Interviewer: An arginine stands on a helix of our target, one turn from a leucine. The target is a DUF6950 domain-containing protein from Rhodobacterales, with this sequence: MTIAPERRPDWRERLRTYVLSNLSVPFRPGQHDCALFVAGAVREMTGHDFGKGWRGKYRSIKAGEALAQERGYDDHEAIFSRHLDPVEPSFARVGDVAAVETEAGTALGIVQGEAVYVLHVGGMAIVPREQMTRAYRV

The starting design is a 66-residue minibinder: GEESEEAVTREEIVRAIIEADEEYAEEYVEEAEARGDEAKVRRIRRRYREFYRFALRLLRRLRRRQ

Modelled complex:
């Protein structure tokens, strides 16, 4: 079932402010993690909050994974992939949701030009867009 | 170490966003100029300047954290 959230007229300004305002916020499962960073960015751009019902519901990475399985999601990527149209990574644009495969599993981020911004346990990281394997239109 | 690496990454993000915002501001100005909407041009340029000042202050704080 596809949700087609509509970008607000000032989505670019909201996204840039969101990213910069959260650069120094520490990784905290269930409050500020790779999926919830992405959900917050989408909320700022569109008003639609994929993180609703998840924030404050888990306090560790393992608990978040268990909660996703309990709710019938294979992983946190499915929160986005079930509801957003896929787009070829080469056509992904600023603000689209990106998936990057790592040794630790799927990392989610937001496309920003030649990079994907990913929040991981060590903080915000820049990942080259070439490492994006899947993308979803916002 | 780790704080040094995080600070470099954060600075890179701020610089990349400044560059992207500058590109978008130019696009918005061009669109507004095509319409003859000078008030909108001034508004776009004011917003860009305000954001740029905010971003520069953030860069200075990131560089001074040691």
């Amino acid at each position: 079932m596809t949700i087609a959230p509509e970008r607000r007229p000032d989505w670019r300004e909201r996204l840039r402010t969101y990213v910069l305002s959260n650069l120094s916020v520490p990784f905290r499962p269930g409050q500020h993690d790779c999926a919830l960073f992405v959900a917050g960015a989408v909320r700022e751009m569109t008003g639609h909050d994929f993180g609703k019902g998840w924030r404050g519901k888990y306090r560790s990475i393992k608990a978040g994974e268990a909660l996703a399985q309990e709710r019938g999601y294979d992983d946190h990527e499915a929160i986005f992939s079930r509801h957003l149209d896929p787009v070829e990574p080469s056509f992904a644009r600023v603000g689209d949701v990106a998936a990057v495969e790592t040794e630790a599993g799927t990392a989610l981020g937001i496309v920003q030009g030649e990079a994907v911004y990913v929040l991981h346990v060590g903080g915000m990281a820049i990942v080259p867009r070439e490492q994006m394997t899947r993308a979803y239109r916002v | 170490g780790e704080e040094s690496e995080e600070a470099v990454t954060r600075e890179e993000i701020v610089r990349a966003i400044i560059e992207a915002d500058e590109e978008y501001a130019e696009e918005y100005v061009e669109e507004a100029e095509a319409r003859g909407d000078e008030a909108k041009v001034r508004r776009i340029r004011r917003r860009y300047r305000e954001f740029y000042r905010f971003a520069l202050r953030l860069l200075r704080r990131l560089r001074r954290r040691q």

What are the answers based on?

Designer: Every structure and every verdict on binding is computed, and none is measured. The starting design has no reliable placement on the target, and each mutant is made from, and compared with, the best design so far.

Interviewer: What does Y24E do to the strength of the complex?

Designer: It strengthens it, in the prediction. The binder now settles into place, with Glu24 on its first helix forming salt bridges to target Arg12 and Arg16. Their positive charge probably outweighs repulsion from nearby target Glu13. The edit is kept.

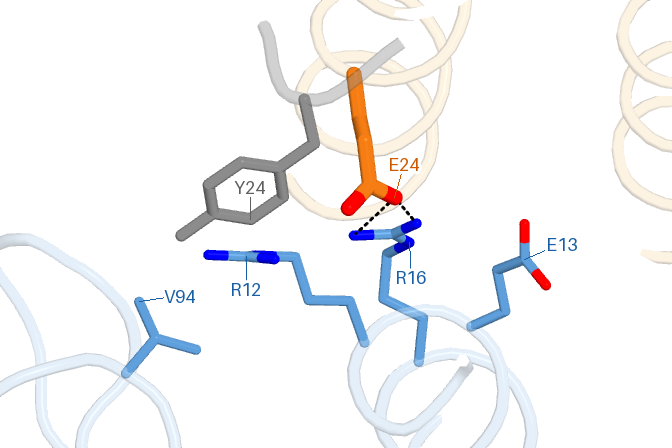
Y24E near target Arg12, Glu13 and Arg16, with the old side chain gray, the new one orange and target residues blue. Only one of the repeated predictions is pictured each time, with dashes for its possible hydrogen bonds; the text goes by what most predictions agree on, which may be fewer bonds.

Interviewer: Does I17L weaken or strengthen binding?

Designer: Neither; predicted binding is steady. Both side chains lie against target Arg16, Val19 and Leu20 from the first helix, as suits hydrophobic residues of equal size. The best design so far is unchanged.

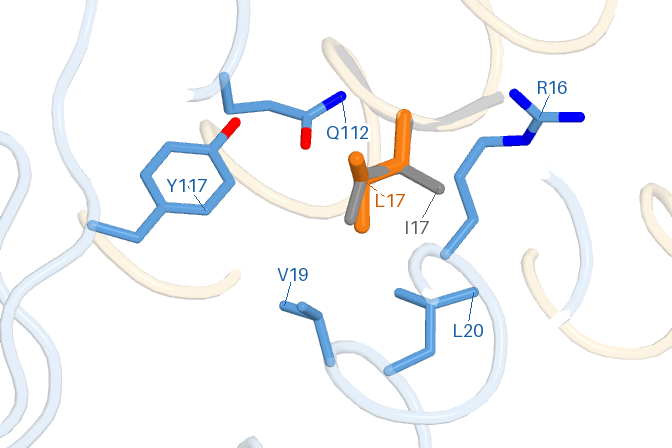
I17L beside target Arg16, Val19 and Leu20.

Interviewer: Is R10Y with F51Y deleterious to binding?

Designer: Yes, severely, by the prediction, and the mutant has no dependable pose. Binder Arg10 had a hydrogen bond to the backbone of target Leu23, while Phe51, on the second helix, lay against target Arg16 and Leu20. Losing that bond or burying a hydroxyl could be costly, but I can't separate the edits.

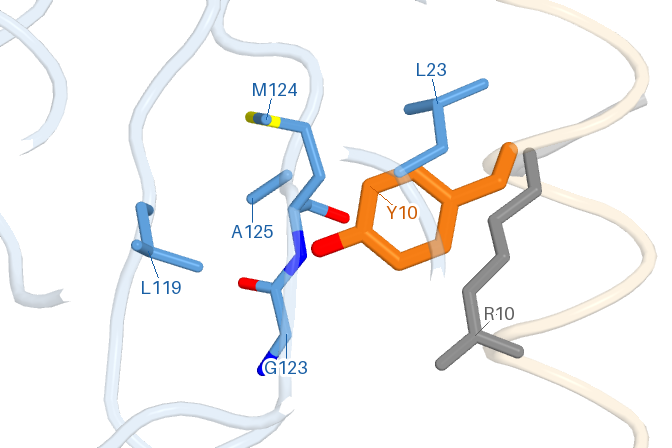
R10Y, laid onto the earlier design's pose, near target Leu23 and Met124.

Interviewer: Before I put E24Y with F54D on the order sheet, does the pair hurt binding?

Designer: Yes, predicted binding suffers badly, and no clear placement remains. The mutant gives up Glu24's salt bridges and puts a charge where binder Phe54 covered target Leu20. Both are plausible penalties.

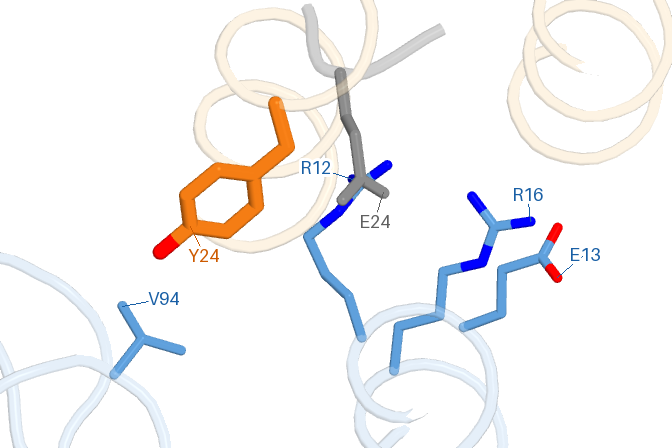
E24Y beside target Arg12, Glu13 and Arg16.

Interviewer: Does the mutant with T9V and A20L hold on more tightly?

Designer: Seemingly not; its modelled grip stays similar. On the first helix, Val9 meets target Ile126 as threonine did. Binder Leu20 only grazes target Arg16 and Gln112, adding little to alanine's brush with Arg16. The pair is set aside.

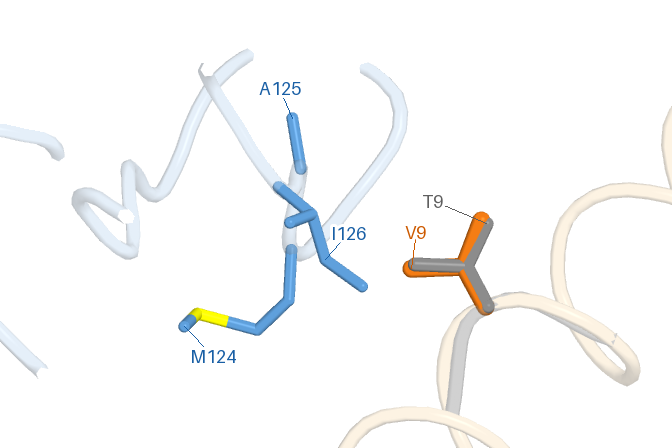
T9V near target Met124, Ala125 and Ile126.

Interviewer: What do I13L and F54I do to the strength of the complex?

Designer: They are predicted to weaken it greatly, leaving the pose uncertain. Binder Ile13 nestled among target Leu23, Tyr117, Met124 and Ile126, and Phe54 rested on target Leu20. Both replacements are still hydrophobic, so shape probably matters at one or both positions.

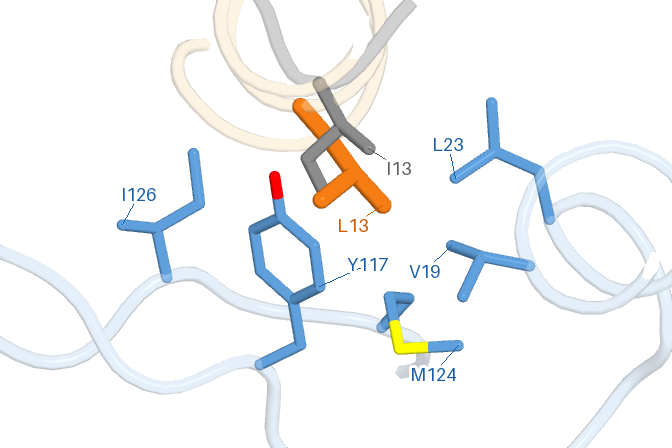
I13L among target Leu23, Tyr117, Met124 and Ile126.

Interviewer: Does combining T9V and I17L weaken or strengthen binding?

Designer: It strengthens predicted binding, and both edits are carried forward. Val9 stays on target Ile126, while Leu17 keeps its neighbours and also reaches target Gln112. Neither edit brought a gain in its earlier mutant, so small improvements in fit may be adding up.

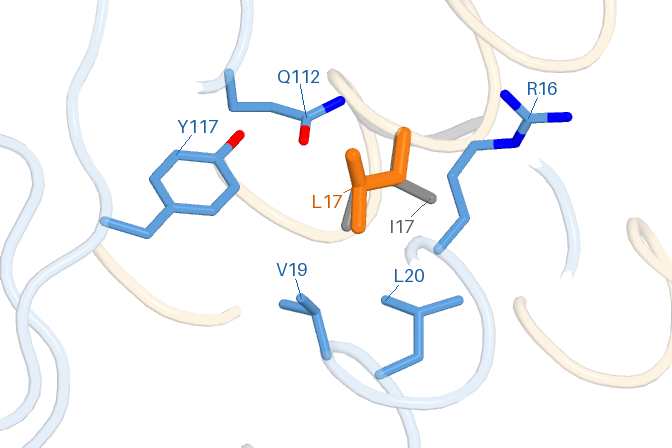
I17L with target Arg16, Val19, Leu20 and Gln112.

Interviewer: Is D21E deleterious to binding?

Designer: Yes, it is predicted to be. Either acid on the first helix forms a salt bridge with target Arg16, but the longer glutamate also comes close to target Glu13. Repulsion between those negative charges is the likely cost.

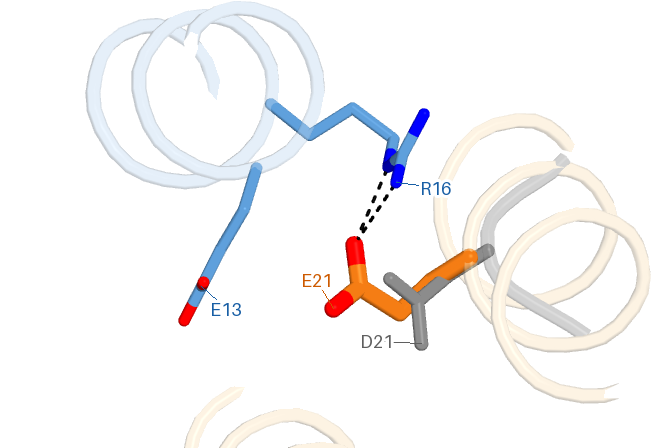
D21E beside target Glu13 and Arg16.

Interviewer: Before I order L58Y with R65G, do they hurt binding?

Designer: Yes, computed binding suffers. On the second helix, Tyr58 keeps leucine's contact with target Leu20, adds target Leu23 and hydrogen-bonds to target Ser24, yet binder Leu17 loses target Gln112. Position 65 has no lasting contact either way, though glycine could loosen the helix. Either edit may be responsible.

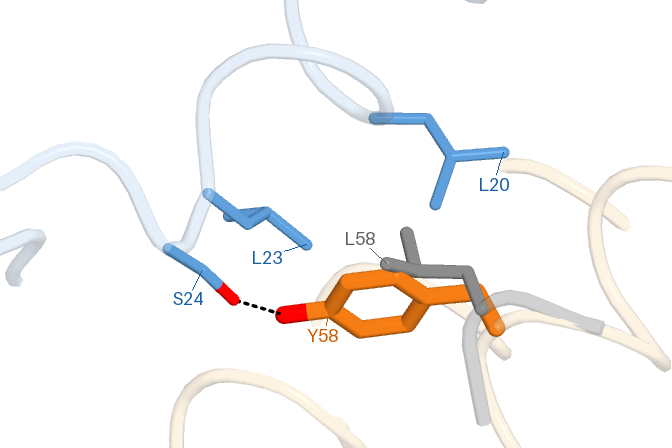
L58Y near target Leu20, Leu23 and Ser24.

Interviewer: Does the L58F mutant hold on more tightly?

Designer: Seemingly not; its predicted grip loosens. Phe58 still sits on target Leu20, but binder Leu17 again parts from target Gln112. With this edit isolated, I infer that the larger ring nudges the binder out of its fit.

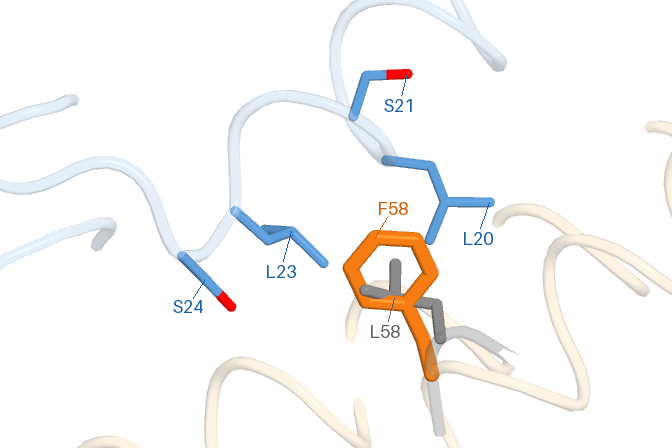
L58F beside target Leu20, Ser21, Leu23 and Ser24.

Interviewer: What does A16R together with L58F do to the complex?

Designer: It weakens it, as modelled. Binder Ala16 only brushed target Tyr117, whereas the arginine leans on target Ile126. Phe58 touches target Leu20 and Leu23, and Leu17's contact with target Gln112 disappears. L58F is unfavourable alone, so I can say only that A16R doesn't rescue it.

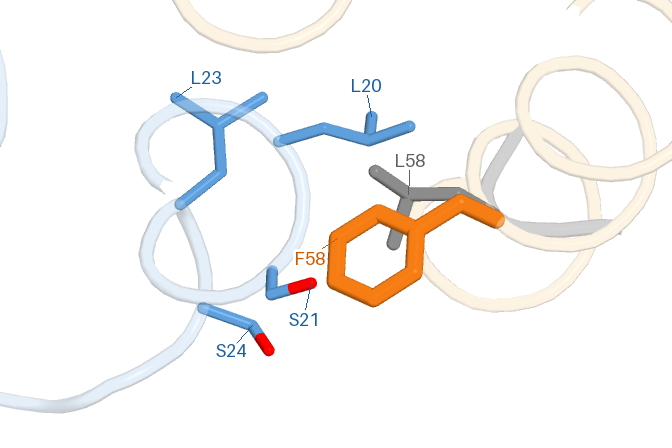
L58F with target Leu20 and Leu23.

Interviewer: Do I13F, R47N and L58Y weaken or strengthen binding?

Designer: They sharply weaken it in the prediction, with no trustworthy pose left. Binder Ile13 filled the hydrophobic patch around target Tyr117, Arg47 lay against target Glu13, and Leu58 met target Leu20. The rings may crowd the interface, and asparagine removes a complementary charge, but the blame can't be divided.

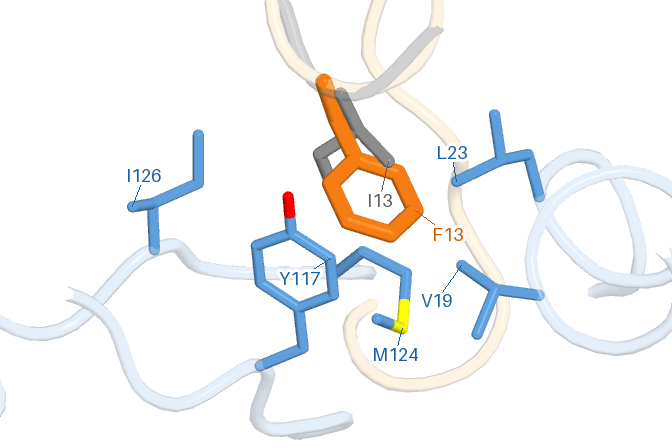
I13F, laid onto the earlier design's pose, among target Leu23, Tyr117, Met124 and Ile126.

Interviewer: Is A16I deleterious to binding?

Designer: Yes, the predicted loss is large. Isoleucine reaches target Gln112 and Ile126, and binder Arg10 gains target Ser24. However, binder Val9, Val14 and Leu17 lose target Ile126, Leu20 and Gln112, respectively. A branched side chain in alanine's small space seems to wedge the first helix away.

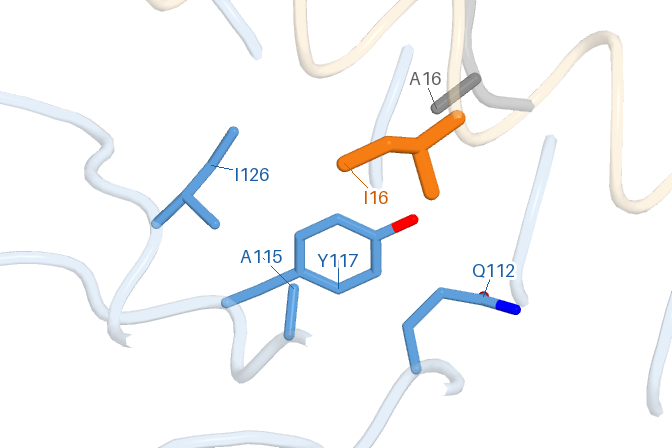
A16I near target Gln112, Tyr117 and Ile126.

Interviewer: Before E24A goes on the order sheet, does it hurt binding?

Designer: Yes, binding is expected to suffer greatly. In the best design so far, Glu24 lies along target Arg12 and pairs with the charge of target Arg16. Alanine merely skims Arg12. With tyrosine also faring poorly here, the negative charge appears to be what counts.

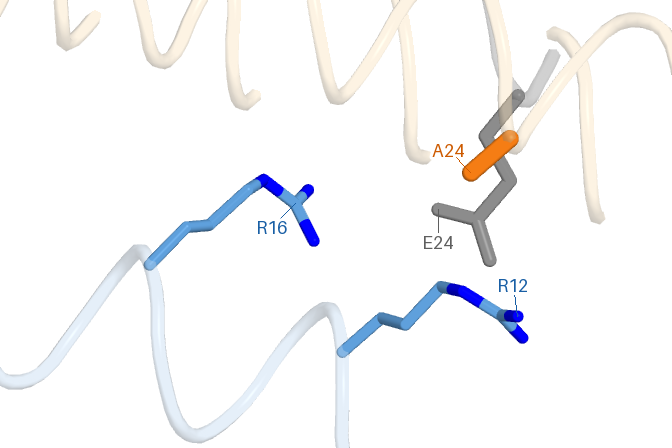
E24A beside target Arg12 and Arg16.

Interviewer: Does the mutant with R10I, Y28N and F51V hold on more tightly?

Designer: Seemingly not; its computed grip is similar, so it isn't adopted. Ile10 keeps target Leu23 without arginine's hydrogen bond, Asn28 drops a faint contact with target Arg12, and Val51 trades phenylalanine's packing for a light touch on target Thr17 and Leu20. Binder Phe54 gains target Ser21, and Leu58 shifts from target Leu20 to Leu23, which may compensate. So the earlier tyrosines at 10 and 51 probably did more than remove a hydrogen bond.

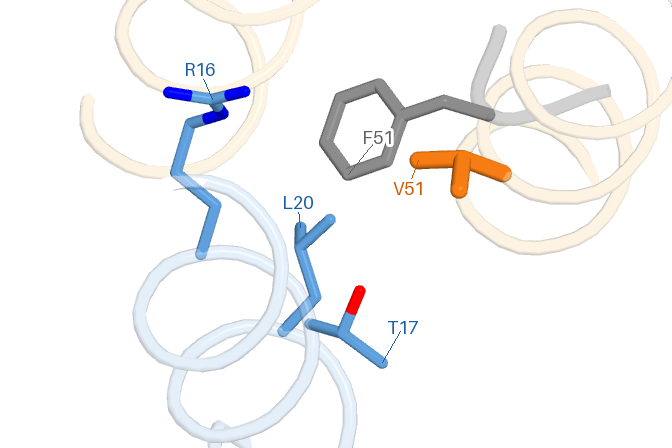
F51V near target Arg16, Thr17 and Leu20.

Interviewer: What do A7R, D21A and E30A do to the strength of the complex?

Designer: They strengthen it in the prediction, and all are kept. Ala21 still touches target Arg16 but gives up the salt bridge, while binder positions 7 and 30 make no stable contact before or after. Binder Arg10 gains target Ser24, and Arg47 loses its packing against target Glu13, though a salt bridge links them. The contacts don't readily explain the gain. Less negative charge near Glu13 might help, but no edit is isolated.

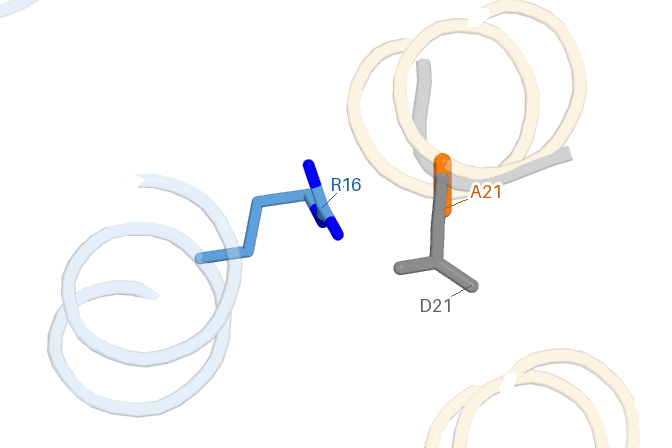
D21A beside target Arg16.

Interviewer: Which design comes out best overall?

Designer: That mutant, which is predicted to bind far better than the start and has a confidently modelled interface. It carries A7R, T9V, I17L, D21A, Y24E and E30A: GEESEERVVREEIVRALIEAAEEEAEEYVAEAEARGDEAKVRRIRRRYREFYRFALRLLRRLRRRQ

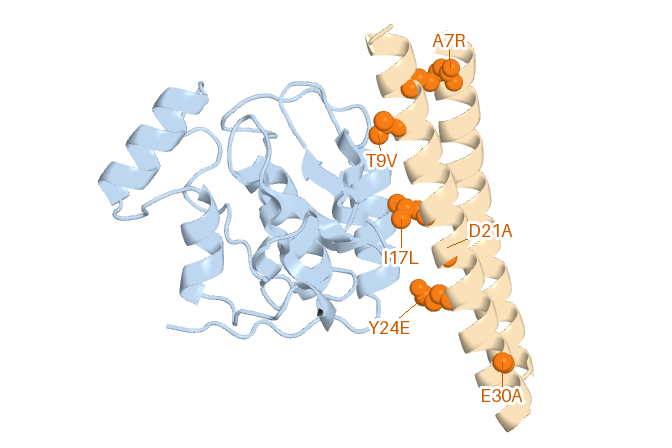
The whole final complex, with the target pale blue, the binder pale orange and side chains that differ from the start as orange spheres.

Interviewer: What does this target want from a binder?

Designer: The predictions favor a glutamate at binder position 24, facing target Arg12 and Arg16, next to a closely fitted hydrophobic surface. On the first helix, that means Val9 against target Ile126, Ile13 in the patch around target Tyr117, and Leu17 spanning target Val19, Leu20 and Gln112. On the second, Phe51, Phe54 and Leu58 gather around target Leu20, with some latitude at 51.

They also favor keeping binder position 16 small, and they accept alanine at 21. They count against glutamate at 21, aromatic rings at 58 and losing the acid at 24. Above all, they discourage bulk that gains a local contact at the expense of packing elsewhere.